# Editing an antibody against an AhpC/TSA domain protein

The target, an alkyl hydroperoxide reductase subunit C/thiol specific antioxidant domain-containing protein from a Marinimicrobia bacterium: MSQALAKAHIMIVITIKATWCSVCRQHLLRIKEQLGDFEKCNVSFLVLSPGSNESVQEVKFNTDFPFPFIPDQNFSIAKKLDLILSLEEIMPAIVILNEDLSIKWMREGRNVLNFGDADLKEYLGCENWI

The starting antibody Fv: VH: EVQLVESGGGLVQPGKSLKLSCEASGFKIENAQMHWVRQAPGRGLESVAYIIPYEDTIKYADAVKGRFTVSRDNAKNLLFLQMNILKSEDTAMYYCARTRGSKSYWGQGTMVTVSS VL: DIQMTQSPSSLPASLGDRVTINCQASQDKDDFVNWYQQKPGKAPKLLIYYLSKLADGVPSRFSGSGSGRDSSFTISSLESEDIGSYYCQQYYGDYLTFGPGTKLEIK

The two are predicted to dock like this:
Amino acid sequence: MSQALAKAHIMIVITIKATWCSVCRQHLLRIKEQLGDFEKCNVSFLVLSPGSNESVQEVKFNTDFPFPFIPDQNFSIAKKLDLILSLEEIMPAIVILNEDLSIKWMREGRNVLNFGDADLKEYLGCENWI
Amino acid sequence: EVQLVESGGGLVQPGKSLKLSCEASGFKIENAQMHWVRQAPGRGLESVAYIIPYEDTIKYADAVKGRFTVSRDNAKNLLFLQMNILKSEDTAMYYCARTRGSKSYWGQGTMVTVSS
Amino acid sequence: DIQMTQSPSSLPASLGDRVTINCQASQDKDDFVNWYQQKPGKAPKLLIYYLSKLADGVPSRFSGSGSGRDSSFTISSLESEDIGSYYCQQYYGDYLTFGPGTKLEIK
Repeated sequence: MSQALAKAHIMIVITIKATWCSVCRQHLLRIKEQLGDFEKCNVSFLVLSPGSNESVQEVKFNTDFPFPFIPDQNFSIAKKLDLILSLEEIMPAIVILNEDLSIKWMREGRNVLNFGDADLKEYLGCENWI
Repeated sequence: EVQLVESGGGLVQPGKSLKLSCEASGFKIENAQMHWVRQAPGRGLESVAYIIPYEDTIKYADAVKGRFTVSRDNAKNLLFLQMNILKSEDTAMYYCARTRGSKSYWGQGTMVTVSS
Repeated sequence: DIQMTQSPSSLPASLGDRVTINCQASQDKDDFVNWYQQKPGKAPKLLIYYLSKLADGVPSRFSGSGSGRDSSFTISSLESEDIGSYYCQQYYGDYLTFGPGTKLEIK
């Protein structure tokens, strides 16, 4: 199963709780450090965040994360992914989408000891990974 | 496949303490927003507390703040509710729930009766 | 804190009736409303989330709507299995609150 996934382009959505979230920024930096490993699986990333375009672009600038950031101000995307956490926040998650934009795999939540990047790597099973 | 099972309820005198447990299966509790919800006999549902799986933020209802404490054991996939200084008003069925958006999983509840 | 009211508290109805239960928040709650069904002796079951979306496996005779402070839950044609208590629940504020409930009974 993992070998079949490595043949197709894989879209990974990373959601961040809010633009002021320092742990979310740490998560992006951890993935950035591992991009060489993820590229072996023909993957790309998309960052979904609540907040204004200006504040979301500040997060992109400060992390230098080399993928698009989407400001989901009206929560339309977060609702479709079932990731609304509260009034102005969305659940931090890692989501793999199918080509039809349905959810193939999702890992919700994180804490200071587990950002979910190990779970993502285990699911992808990229042959040069470990 | 998702299951939640509460335990630890019982009859207890006012002023005493009780610790409830919720065992989760089918998902990692550390990755989920979890709730304690109670229902007094013949009454409606009342949110007691919840924990968000981000920096372990916990919120409590005013009626229990300072008396009840939520905690987790992620390795054992357990959620706890430590209830101190129990009052007759705390008499209720206590549910453990994972509920956010379309996700809504509830245990069967554990009954707590506070009576002299 | 957002408080919820719910009407009616008790609703006797006949099979096949269109049934509507109303819920009102103390302030604007946007789409952040769920509806639950609870059978006697059982845990609550989610029927409607985000104001109007059906939960998985929920029959299409159930629906939700609303705007501003108001939310409505409708059963288009009452069936015997729909007997129970119904609760609205908001999550627009920092803390989750439930309405007081509506007991739906067959006449």

The site includes loop residues around D82–S86 and M91, the K104–E108 strand and the loop that follows it. H: and L: mark the binder's heavy and light chains, each numbered sequentially; unprefixed residues belong to the target.

All structures and binding outcomes here are computed by a model, not measured. Each candidate is compared with the current lead, initially the starting design, which has no reliable pose on the target.

## 1. H:Y54L

If we make H:Y54L, do we lose predicted affinity? Yes, it falls. This CDR-H2 edit trades an aromatic ring for a branched aliphatic side chain. Neither version docks convincingly, so contacts cannot explain the drop.

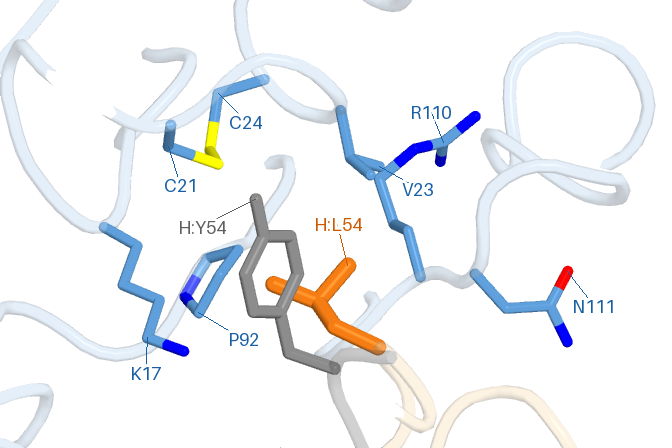
H:Y54L with target K17, V23, P92 and R110, showing the old side chain in gray, the new in orange and the target in blue. Here and below, any dashes link polar atoms that lie close in one sampled model; some don't hold up in repeat predictions, and the text doesn't count them.

## 2. H:Y54I

Is predicted binding preserved, improved or reduced following H:Y54I? Reduced. Again there is no dependable pose, though two aliphatic replacements hint that greasiness alone cannot substitute for tyrosine.

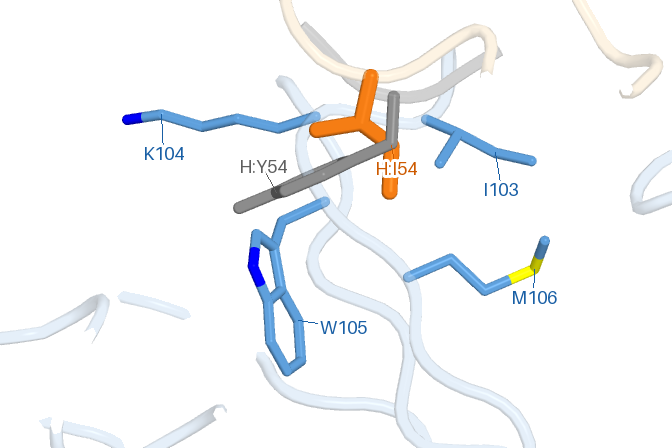
H:Y54I, superimposed, with target I103, K104, W105 and M106.

## 3. L:Y92A

What is the expected affinity change for L:Y92A? A large increase. A credible pose emerges, with L:A92 in CDR-L3 resting against L87 and hydrogen bonding to it backbone to backbone. Removing the bulky ring probably lets the main chains approach. This candidate becomes the current lead.

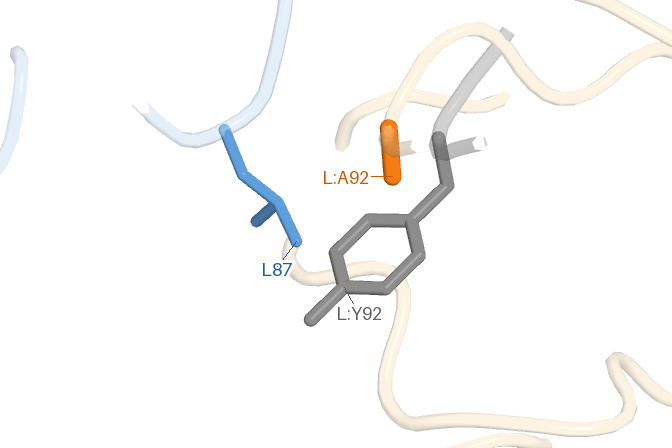
L:Y92A with target L87.

## 4. H:Q33L

How does H:Q33L rate for predicted binding? Very harmful, most likely. H:Q33 in CDR-H1 only grazes L85 and M91. Leucine might seem to suit those hydrophobic neighbours, yet the pose becomes unreliable. Such faint contacts do not explain the loss.

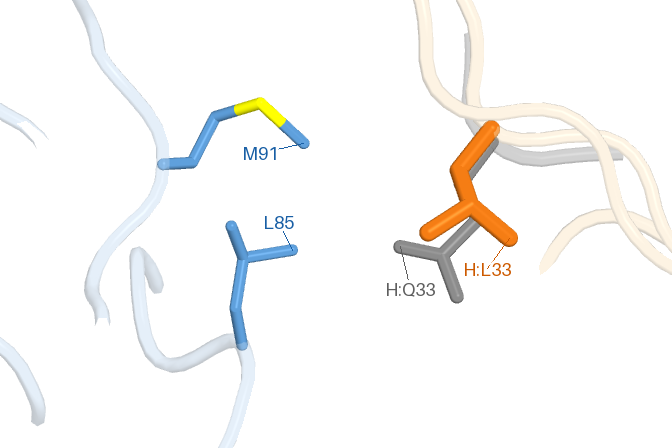
H:Q33L, superimposed, with target L85 and M91.

## 5. H:P53V, L:D31E and L:Y91Q

Are H:P53V, L:D31E and L:Y91Q together bad news for modelled binding? Yes, it suffers badly. In the current lead, H:P53 in CDR-H2 lies against M91 and G109 and shares a backbone hydrogen bond with R110. L:D31 in CDR-L1 forms a salt bridge with K79, and L:Y91 in CDR-L3 touches I84.

The edits loosen a backbone, lengthen an acid and remove a ring. No clear pose survives, and no single edit can be blamed.

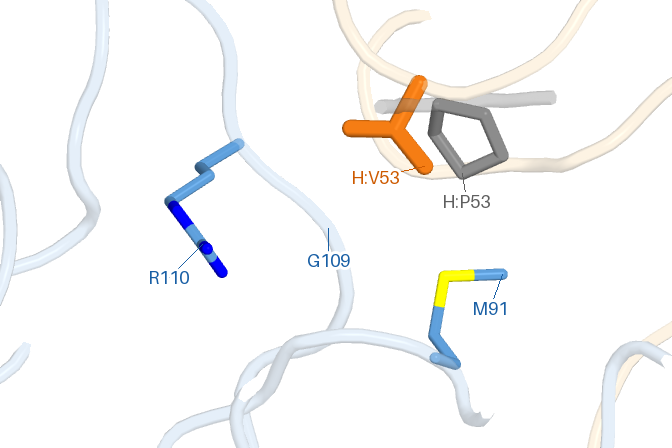
H:P53V, superimposed, with target M91, G109 and R110.

## 6. H:R100N

If we make H:R100N, do we lose predicted affinity? Yes, heavily. H:R100 in CDR-H3 forms a salt bridge with E108, hydrogen bonds to the D82 backbone and leans on M91. The candidate has no trustworthy pose, plausibly because asparagine lacks both the charge and the reach.

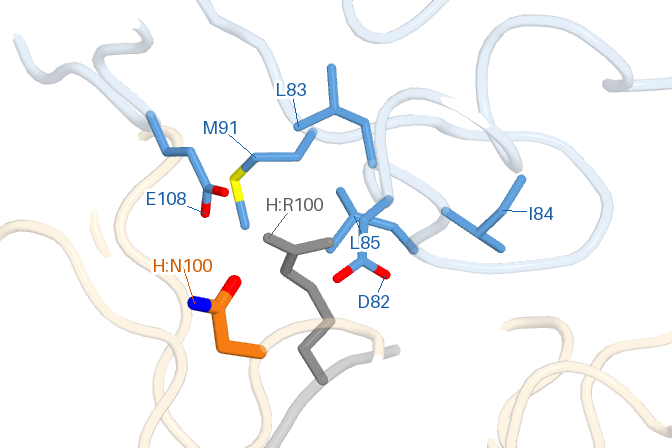
H:R100N, superimposed, with target D82, M91 and E108.

## 7. H:S102N

Is predicted binding preserved, improved or reduced following H:S102N? Sharply reduced. H:S102 in CDR-H3 hydrogen bonds to D82 through both backbone and side chain. Asparagine can donate hydrogen bonds too, but the pose turns uncertain, suggesting that serine's compact geometry matters.

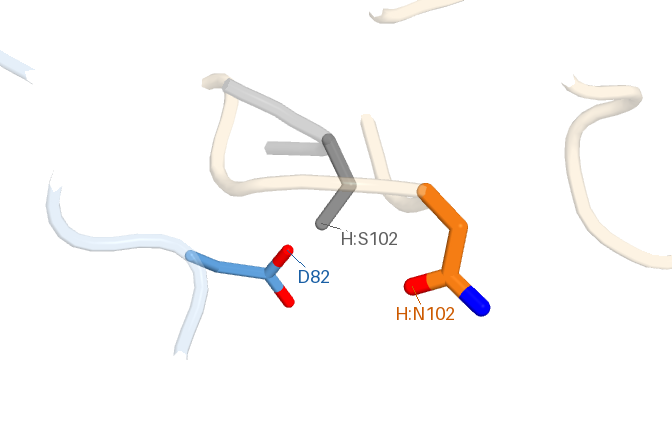
H:S102N with target D82.

## 8. L:K53Y

What is the expected affinity change for L:K53Y? A large decrease. L:K53 in CDR-L2 has no consistent target contact in the current lead, yet swapping its charge for a ring leaves no convincing pose. The contacts offer no explanation.

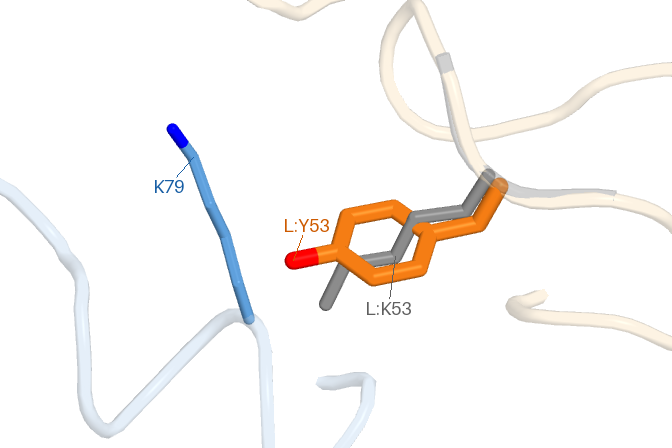
L:K53Y, superimposed, with target K79.

## 9. H:R100M

How does H:R100M rate for predicted binding? Very harmful, most likely. Methionine is long and could in principle pack against M91, but it cannot replace the salt bridge to E108 or the hydrogen bond to D82. The model cannot place this candidate reliably. Together with asparagine, this points to a need for positive charge.

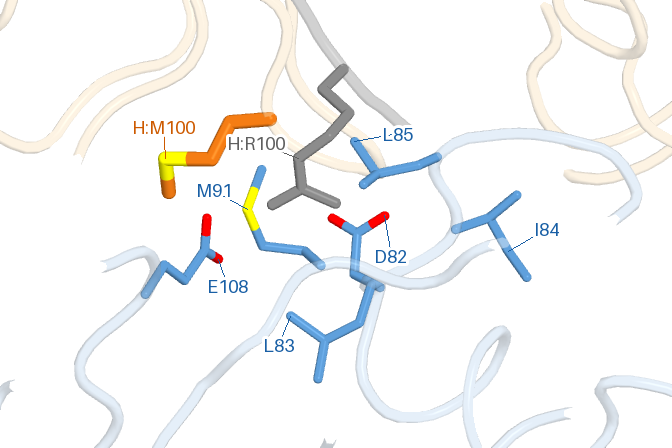
H:R100M, superimposed, with target D82, M91 and E108.

## 10. H:S102D

Is H:S102D bad news for modelled binding? Yes, very. A carboxylate replaces the hydroxyl that bonds to D82, and no firm pose remains. The acids may repel, but neutral asparagine also fares badly, so size or geometry probably contributes.

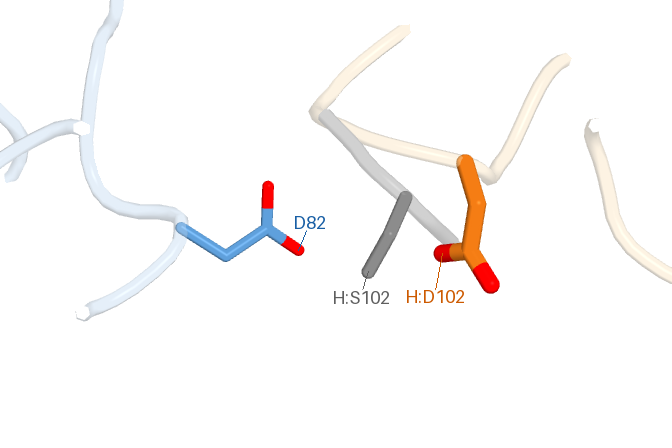
H:S102D with target D82.

## 11. H:Y54N

If we make H:Y54N, do we lose predicted affinity? Yes, it falls. In the current lead, H:Y54 nestles among K17, C21, V23, P92 and R110. Small, polar asparagine presumably cannot cover that surface, and the docking becomes doubtful.

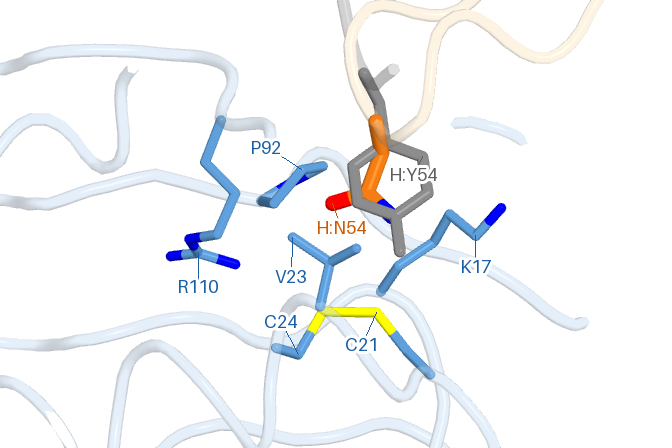
H:Y54N with target K17, C21, V23, P92 and R110.

## 12. H:Y54H

Is predicted binding preserved, improved or reduced following H:Y54H? Greatly reduced. Histidine keeps a ring, though a smaller and more polar one, and yields no reliable pose. With leucine, isoleucine and asparagine also falling short, tyrosine's broad aromatic face seems to matter.

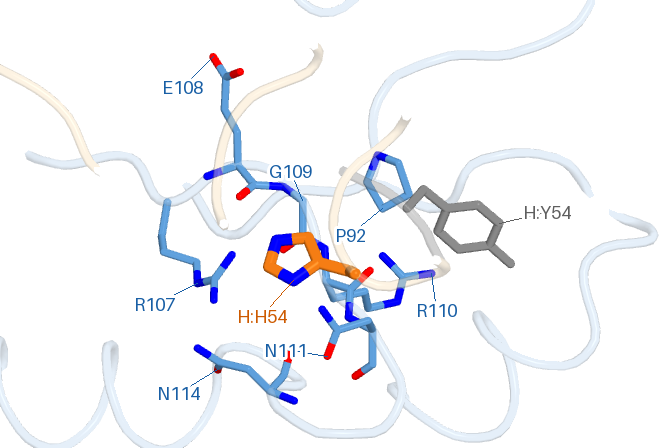
H:Y54H, superimposed, with target P92, R110 and N111.

## 13. H:S102R, L:K53N and L:A92E

What is the expected affinity change for H:S102R, L:K53N and L:A92E combined? A large decrease, with no dependable pose. Arginine could complement D82 but is much bulkier than the serine bonded there. Glutamate puts size and charge where alanine meets L87, while L:K53 has no stable contact to lose. Crowding is plausible, but the effects cannot be separated.

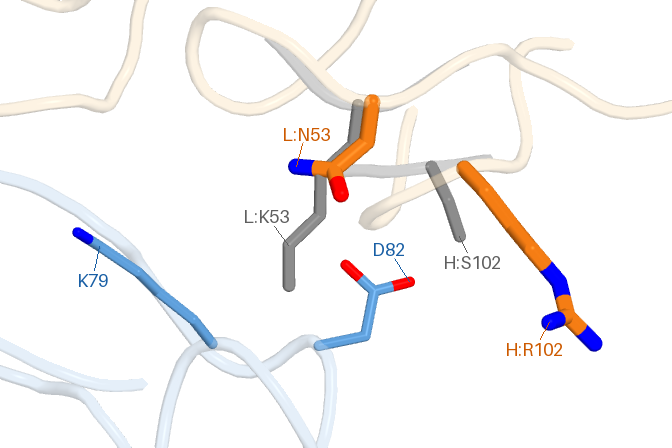
H:S102R and L:K53N, superimposed, with target K79 and D82.

## 14. L:D30R

How does L:D30R rate for predicted binding? Beneficial, most likely. L:D30 in CDR-L1 rests on L87. Arginine keeps that contact and adds a hydrogen bond to the N74 backbone, probably because it is long and, unlike aspartate, a donor. Although H:Y54 loses its packing against R110, this candidate becomes the current lead.

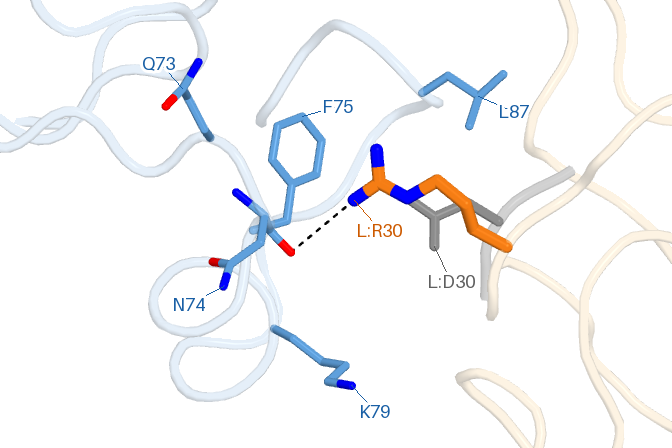
L:D30R with target N74, F75 and L87.

## 15. H:E55I, L:F32V and L:Y91S

Are H:E55I, L:F32V and L:Y91S together bad news for modelled binding? Yes, it drops steeply. In the current lead, H:E55 in CDR-H2 touches V23 and N111 and hydrogen bonds to the backbones of R110 and V112. L:F32 in CDR-L1 packs against F75, I84, S86 and L87, and L:Y91 against I84.

The candidate docks differently: H:I55 holds no lasting contact, L:V32 just brushes V112, and L:S91 skims N111. Lost aromatic packing may contribute, but no edit is isolated.

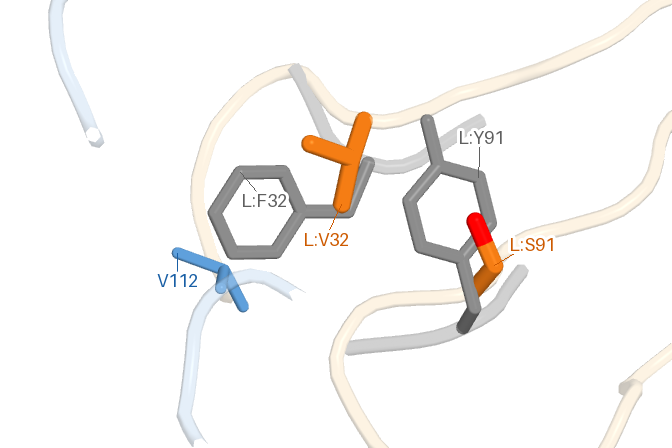
L:F32V and L:Y91S, superimposed, with target V112.

## 16. H:R100K, H:G101N and L:Y91N

If we make H:R100K, H:G101N and L:Y91N, do we lose predicted affinity? No, we gain it. Lysine keeps arginine's salt bridge to E108 and hydrogen bond to the D82 backbone, while packing on D82 instead of M91. H:G101 in CDR-H3 hardly reaches D82, whereas H:N101 hydrogen bonds to that residue's backbone, uses its own backbone to bond with E108, and packs against L83 and M91. L:N91 meets R110, where tyrosine meets I84.

The pose shifts, costing the H:N31 hydrogen bond to R107 and the L:Y50 contact with D82. The richer CDR-H3 network may explain the gain, but the edits share the credit. This candidate becomes the current lead.

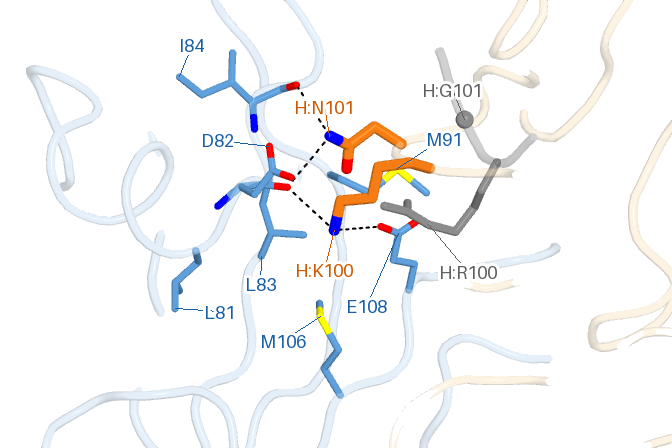
H:R100K and H:G101N, superimposed, with target D82, L83, M91 and E108.

## The resulting design

Candidate 16 is the best overall, carrying L:Y92A, L:D30R, H:R100K, H:G101N and L:Y91N. It is predicted to bind far better than the start, though its interface is modelled with only moderate confidence.

Its sequence: VH: EVQLVESGGGLVQPGKSLKLSCEASGFKIENAQMHWVRQAPGRGLESVAYIIPYEDTIKYADAVKGRFTVSRDNAKNLLFLQMNILKSEDTAMYYCARTKNSKSYWGQGTMVTVSS VL: DIQMTQSPSSLPASLGDRVTINCQASQDKRDFVNWYQQKPGKAPKLLIYYLSKLADGVPSRFSGSGSGRDSSFTISSLESEDIGSYYCQQNAGDYLTFGPGTKLEIK

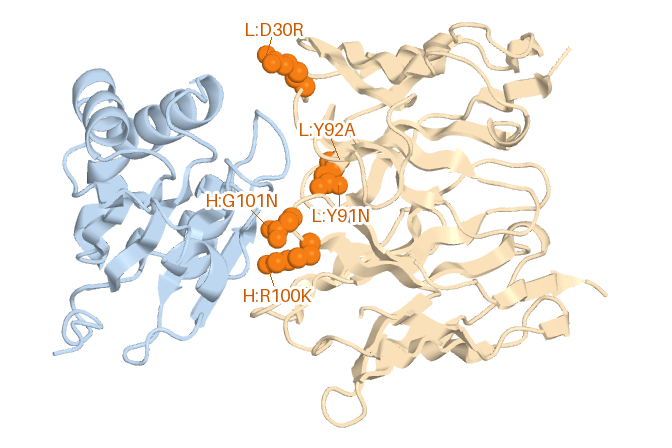
The whole final complex, with the target pale blue, the binder pale orange and side chains that differ from the start as orange spheres.

## What this target wants

The predictions favor a CDR-H3 that engages D82 and E108, with a long, positive side chain at H:100 and a compact hydrogen bonder such as asparagine at H:101.

In the final pose, CDR-H2 covers the strand region. H:I52 and H:P53 meet R107, the aromatic H:Y54 lies on I103, W105 and M106, and H:E55 touches W105 and Y123.

The light chain supplies charge pairs, L:D31 with K17 and L:K53 with E89, along with aromatics. L:F32 covers G109–N111, L:Y50 packs on K17, L85 and M91, and framework L:Y49 hydrogen bonds to the L85 backbone. Alanine at L:92 and arginine at L:30 are also favored, though their contacts come from the pose before the shift.

The predictions discourage neutral residues at H:100, anything larger than serine at H:102, and replacing H:Y54. They also caution against treating peripheral residues as free to change, as H:Q33L and L:K53Y show.